Side-chain edits in a minibinder against a Comamonadaceae inorganic diphosphatase

The binder covered a patch of the Comamonadaceae inorganic diphosphatase formed by a helix near the C-terminus, neighbouring strands and adjoining loops. Charged side chains surrounded small and aliphatic ones on this surface, which the 73-residue minibinder met with its first and third helices. All complexes were modelled, and every binding outcome was a prediction drawn from them rather than a measurement.

Target sequence: MSAMPTPPPLHRLALRDPDGAFRVVIEANQGSRNKLKYDTEHAMMELHLVLPLGVSFPYDFGFLPSTLGADGDPLDALVLMDESVPPGTVVPCRLVGVIEAEQTKKGKTERNDRFLLVATSSHRFRHCKDLPDVATDVLDEVEHFFEFYNKQKGVEFRPVGRHGRRKAEALLKAGEREAE

Starting binder sequence: SDDEDAEEKAWAFEMLLAMLQALARRNGLDAAALAAELQQIARDNPNPEEFMREGRRLIRDLERDIRRRKRQQ

Modelled complex:
């Protein structure tokens, strides 16, 4: 009997599953003060940041595997879903939009978008197919949260635009890399 | 449509350019020269899928060259 192959590390999973859904690897949970970050060198989740008491992530956040953004990390994703999943969970998602943003650290400005997706299994968000289906209050909350979150890290986060699924998909495809 | 293709290509150009600029900054490379290469690829590849493929190839080749140079240090 041959040995079972070692699964690829999370950041090298194929971006799409066999049904064509986008995969998102969850790093931070709605309601949590903890931000985990996937350590690609050691293939594990590491506690990266703890938010001040009374501040929590508004939604589950993570990254899109087999992608590369301008900041050198995988592209960042926000996932709308009914209930949080443990960090490191892979969630099949539908793409609905993108928040275009810039980050500035030590005077250097780079593109740092937040892709917006919906878990394909969601009951609560099953009707969301494109950006107009998402309440503007949700988008406002996400933008304000990341402005605060990045400020804690000495980084200015500046939202510059909100775009629907067509543009989001083109941006995502341009950032796609080969899977393992 | 031709209009939709032009939009898709422009959006892909935004992302690919941002990636090239970041790579250039991090590695002390000529960002203007890389932008000019991407612009030429866009002129040579009117179809957005072909453009994305060739643009991604440019970035892959650049990353490979960067890794090779670091190993020679």
């Amino acid at each position: 009997m041959s040995a079972m192959p070692t699964p690829p590390p999370l950041h090298r999973l194929a971006l799409r599953d066999p049904d064509g859904a986008f995969r998102v690897v969850i790093e931070a949970n709605q309601g949590s003060r903890n931000k985990l970050k996937y350590d690609t060198e050691h293939a594990m989740m590491e506690l990266h940041l703890v938010l001040p008491l009374g501040v929590s992530f508004p939604y589950d956040f993570g990254f899109l595997p087999s992608t590369l953004g301008a900041d050198g990390d995988p592209l960042d994703a926000l996932v709308l879903m009914d209930e949080s999943v443990p960090p490191g969970t892979v969630v099949p998602c539908r793409l609905v939009g993108v928040i275009e943003a810039e980050q500035t650290k030590k005077g250097k400005t780079e593109r740092n978008d937040r892709f917006l997706l919906v878990a394909t299994s969601s009951h609560r968000f099953r009707h969301c197919k494109d950006l107009p289906d998402v309440a503007t209050d949700v988008l406002d909350e996400v933008e304000h949260f990341f402005e605060f979150y990045n400020k804690q890290k000495g980084v200015e986060f500046r939202p510059v635009g909100r775009h629907g699924r067509r543009k989001a998909e083109a941006l995502l495809k341009a950032g796609e890399r080969e899977a393992e | 449509s031709d209009d939709e293709d032009a939009e898709e290509k422009a959006w892909a150009f935004e992302m690919l350019l941002a990636m090239l600029q970041a790579l250039a900054r991090r590695n002390g490379l000529d960002a203007a020269a890389l932008a000019a290469e991407l612009q030429q690829i866009a002129r040579d590849n009117p179809n957005p899928e072909e453009f994305m493929r060739e643009g991604r190839r440019l970035i892959r080749d650049l990353e490979r060259d960067i890794r090779r140079r670091k190993r020679q240090q």

Each variant was made from, and compared with, the best design up to that point, called the reference. The starting binder was the first reference.

Under the variant with valine in place of Met15, interaction with the target was predicted to be strongly disfavoured. The binder's methionine had reached from the first helix to the target's Arg111, Leu171 and Ala174, whereas the variant could not be placed reliably. Valine is shorter and less suited to a helix, so it probably failed to fill this space.

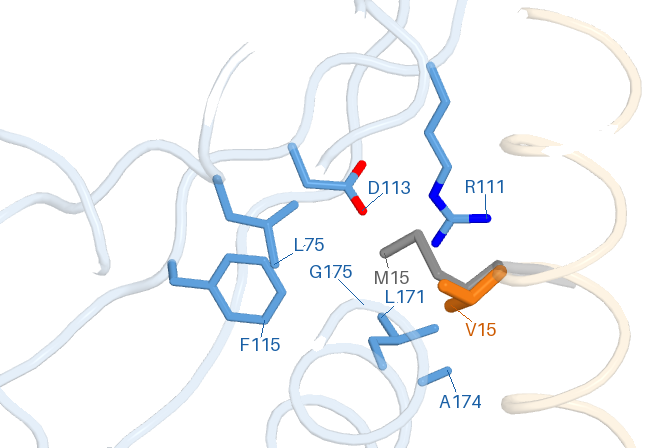
Valine (orange, as for all new side chains) in place of Met15 (gray, as for old ones), overlaid on the earlier pose near target Arg111, Leu171 and Ala174 (blue). Each close-up shows one of several predicted models, with close polar atoms joined by dashes; some don't hold up in repeat predictions, and the text doesn't count them.

The predicted effect of glycine in place of Glu4 was weaker binding. The glutamate had rested against the target's Arg166, to which glycine made a backbone hydrogen bond instead. That bond apparently did not make up for losing an acidic side chain beside the arginine, and glycine may also have loosened the start of the helix.

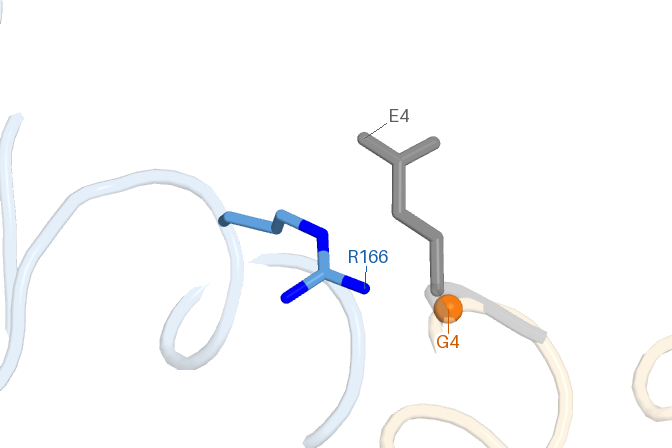
Glycine in place of Glu4, beside target Arg166.

Checked in silico, proline in place of Ala12 looked like a severe downgrade. The alanine had only grazed the target's Ala174, and the variant found no dependable binding position. Because proline cannot donate a backbone hydrogen bond, distortion of the first helix seemed a likelier cause than the loss of so faint a contact.

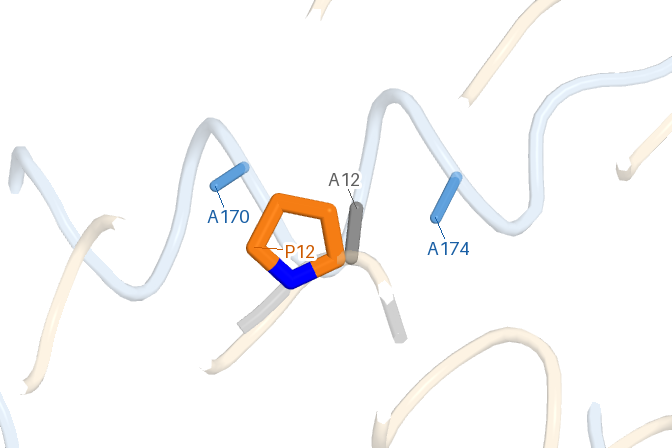
Proline in place of Ala12, overlaid on the earlier pose near target Ala170 and Ala174.

With arginine in place of Glu63, the binder's predicted hold on the target tightened. The glutamate, in the third helix, had brushed the target's Leu68 and Arg177, while the arginine lay against Leu68. The binder's Arg56 gained a salt bridge to Glu178, Met15 exchanged Leu171 for Leu75, and Arg26 lost a hydrogen bond to the backbone of Ala70. Longer reach and a positive charge near the target's acidic tail may both have helped. This variant became the reference.

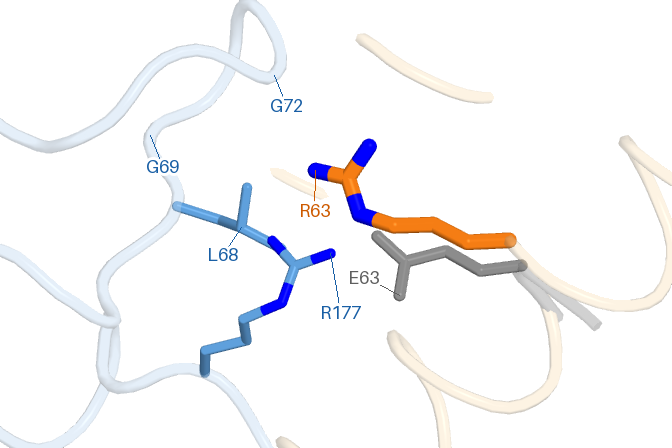
Arginine in place of Glu63, near target Leu68 and Arg177.

In the model, alanine in place of Trp11 appeared to leave the binder far worse at binding. The indole had covered Arg166, Lys167 and Ala170 on the target's helix, and without it no convincing complex emerged. A broad ring can lie across the hydrocarbon stems of arginine and lysine, which a methyl group presumably could not span.

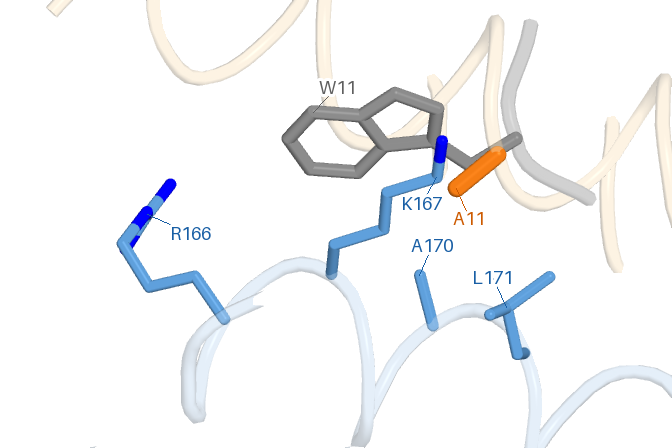
Alanine in place of Trp11, with target Arg166, Lys167, Ala170 and Leu171.

With glutamine in place of Leu23, the computed interaction was heavily disfavoured. The leucine had made no lasting contact with the target, yet the variant had no trustworthy placement. Direct contacts therefore did not explain the loss. A polar amide may have disturbed the binder's own hydrophobic packing.

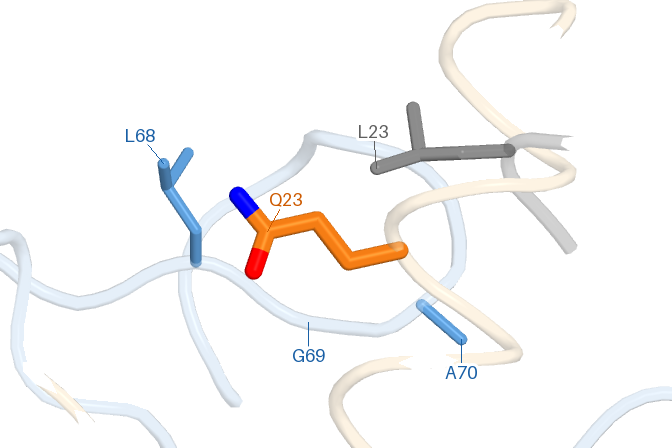
Glutamine in place of Leu23, overlaid on the earlier pose near target Leu68, Gly69 and Ala70.

The expected effect of glutamate in place of Gln39 was much stronger binding. Neither residue, in the binder's second helix, kept any contact with the target. Elsewhere the binder's Arg64 gained a salt bridge to Glu180, and Met19 left Leu68. These changes did not readily account for so large a gain, which may have arisen indirectly within the binder. The edit joined Arg63 in the new reference.

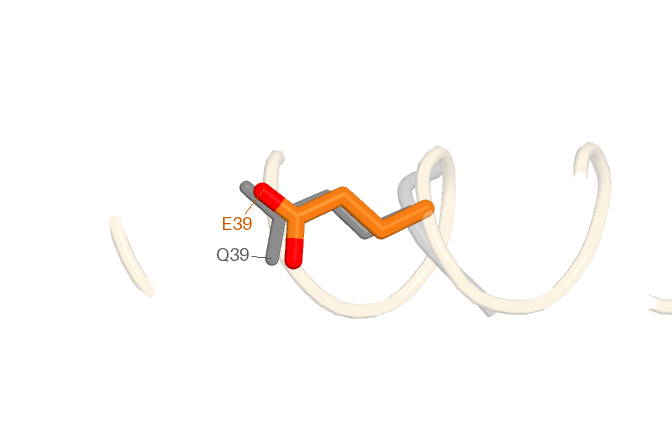
Glutamate in place of Gln39, with no target residue close enough to be drawn.

Lysine in place of Arg25 looked, in silico, like a major downgrade. The arginine had formed a salt bridge with the target's Glu110 and a hydrogen bond to the backbone of Thr109, while the variant's position was uncertain. Lysine kept the charge, suggesting that the reach and hydrogen-bonding geometry of the guanidinium group mattered at this strand.

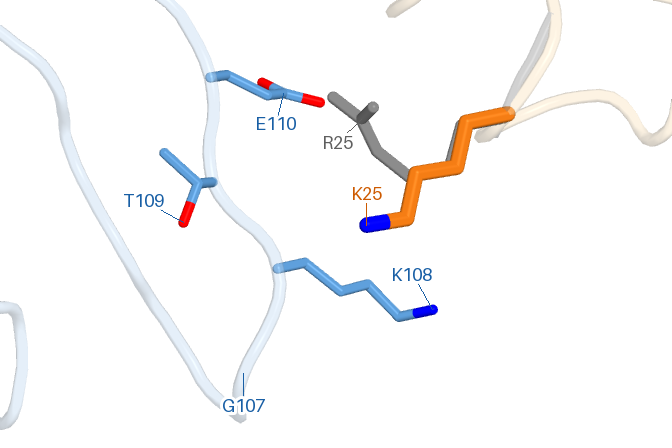
Lysine in place of Arg25, overlaid on the earlier pose near target Thr109 and Glu110.

With proline in place of Glu4, the modelled hold loosened greatly. In this reference the glutamate had only skimmed the target's Arg166. Proline, like glycine, made a backbone hydrogen bond to it, and the distant bridge between the binder's Arg64 and Glu180 disappeared. Both replacements removed a negative charge near the arginine, although the contacts did not explain the size of this loss.

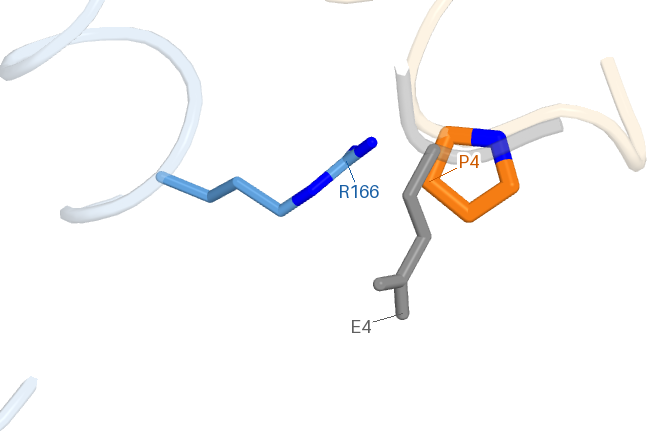
Proline in place of Glu4, beside target Arg166.

Isoleucine in place of Met52 appeared, in the model, to make the binder better at binding. The methionine, in the third helix, had met the target's Ala170 and Lys173, whereas isoleucine met only Lys173. On the binder, Glu8 gained a salt bridge to Lys173, Arg56 gained one to Glu176, and Leu23 settled against Ala70. The more compact side chain may have let both helices seat more closely. It was carried forward with Arg63 and Glu39.

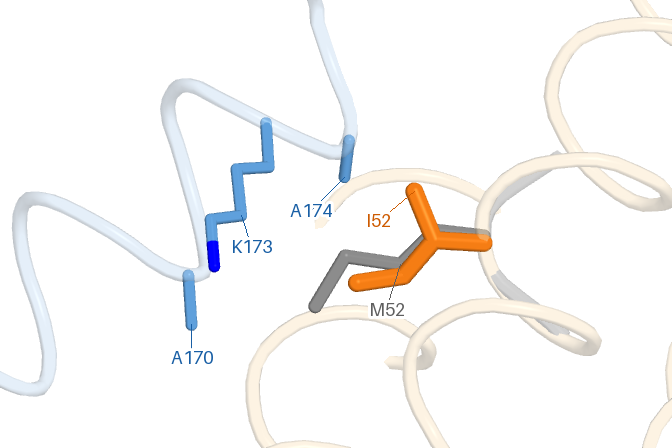
Isoleucine in place of Met52, with target Ala170, Lys173 and Ala174.

When glutamine in place of Leu23 was tried on this reference, the predicted interaction was disfavoured. Leucine now lay against the target's Ala70, which glutamine only grazed. The binder's Ala22 took up contact there, but Met15 left Leu75, and the bridges from Arg57 to Glu178 and Arg64 to Glu180 were lost. Both results at position 23 were consistent with a hydrophobic residue supporting the binder's shape, whether or not it met the target.

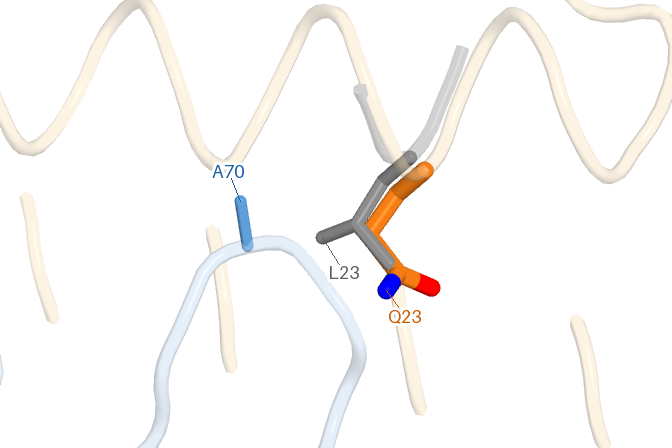
Glutamine in place of Leu23, beside target Ala70.

The computed effect of glycine in place of Ala22 was binding neither appreciably stronger nor weaker. Alanine had rested on the target's Glu110, while glycine made only glancing contact with Ala70. The binder's Met19 reached Gly175 and Arg26 regained its hydrogen bond to the Ala70 backbone, but Met15 left Leu75 and Leu23 left Ala70. The changes seemed to cancel, and alanine was kept.

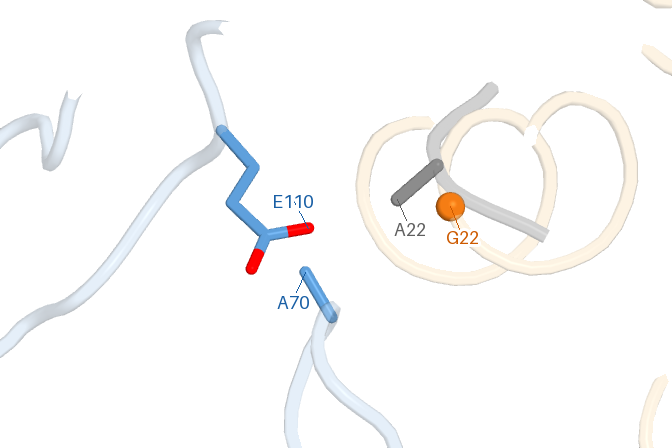
Glycine in place of Ala22, with target Ala70 and Glu110.

Assessed in silico, phenylalanine in place of Glu8 looked like a large downgrade. The salt bridge to the target's Lys173 gave way to a ring lying on Arg166, Lys167 and Ala170, the surface used by Trp11, and the binder shifted. Its Trp11 left Arg166 and picked up Leu171, while Asp5 replaced Glu7 as the partner of Arg166. The new ring probably competed with the tryptophan, besides removing a useful charge.

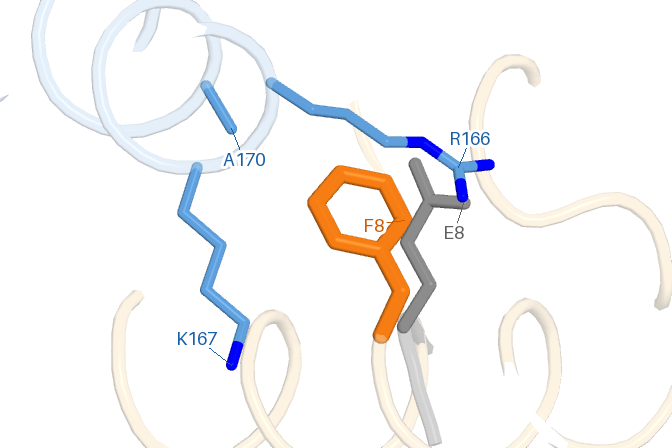
Phenylalanine in place of Glu8, with the old binder overlaid on the new pose near target Arg166, Lys167 and Ala170.

With isoleucine in place of Arg64, the predicted hold was essentially unchanged. The arginine's salt bridge to the target's Glu180 became a simple packing contact with the same residue. An exposed ion pair at the end of the target chain may have been worth little, since water competes for both charges. The reference retained arginine.

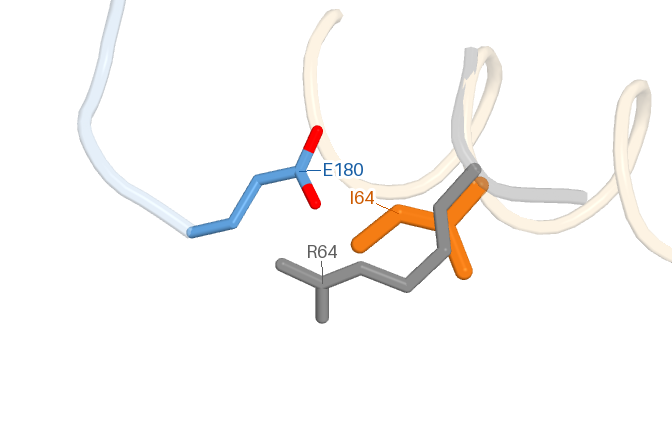
Isoleucine in place of Arg64, beside target Glu180.

In the model, glutamate in place of Arg25 appeared to leave the binder worse at binding. The arginine had been only lightly in touch with the target's Thr109 and Glu110 in this reference, and glutamate kept neither contact. The binder's Leu23 also left Ala70, and Arg57 lost Glu178. Repulsion from Glu110 may have contributed, but the earlier lysine result suggested that charge was not the whole explanation.

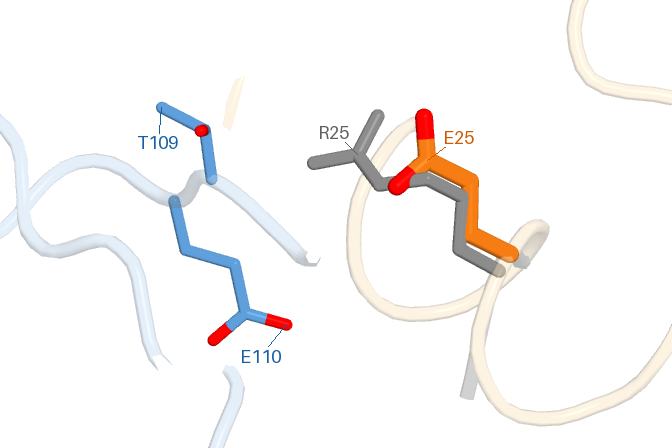
Glutamate in place of Arg25, near target Thr109 and Glu110.

Under alanine in place of Trp11, repeated on the current reference, the computed interaction was disfavoured. Alanine touched the target's Lys167 and Leu171 but gave up the ring's cover of Arg166 and Ala170. The binder's Met15 also lost Leu75, and Arg57 lost Glu178. The penalty was smaller than before, perhaps because the intervening edits had steadied the rest of the interface.

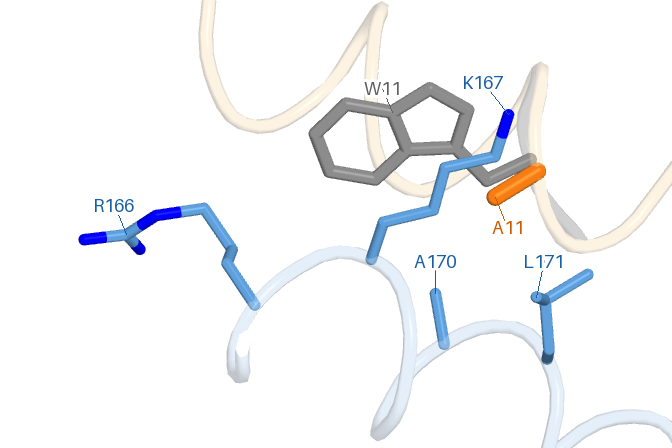
Alanine in place of Trp11 in the later reference, with target Arg166, Lys167, Ala170 and Leu171.

The best design overall carried glutamate in place of Gln39, isoleucine in place of Met52 and arginine in place of Glu63. It was predicted to bind far better than the starting binder, through a confidently modelled interface.

Final binder sequence: SDDEDAEEKAWAFEMLLAMLQALARRNGLDAAALAAELEQIARDNPNPEEFIREGRRLIRDLRRDIRRRKRQQ

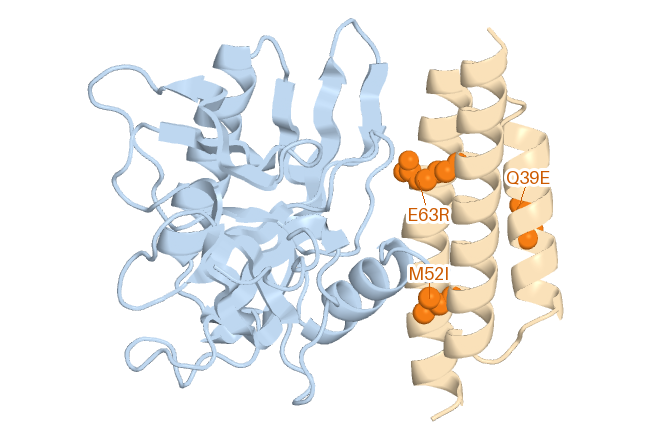
The final complex, with the target pale blue, the binder pale orange and the side chains that differ from the start as orange spheres.

The predictions favoured an interface centred on the binder's first helix, with a broad aromatic at position 11 across the target's Arg166, Lys167 and Ala170, and a long, flexible hydrophobe at 15 against Leu75, Leu171 and Ala174. They favoured glutamate at 4 and 8, beside Arg166 and Lys173, leucine at 23 near Ala70, and arginine at 25 near Thr109 and Glu110. On the third helix they preferred isoleucine at 52 against Lys173 and arginine at 63 against Leu68. The binder's Arg56, Arg57 and Arg60 met the acidic tail from Glu176 to Glu180, although these positions were never varied. Glutamate at 39 was favoured despite lying outside the interface.

Glycine at 22 and isoleucine at 64 were tolerated. The predictions argued against proline at 4 or 12, glycine at 4, smaller side chains at 11 or 15, a polar residue at 23, lysine or glutamate at 25, and a ring at 8 competing for the tryptophan's place.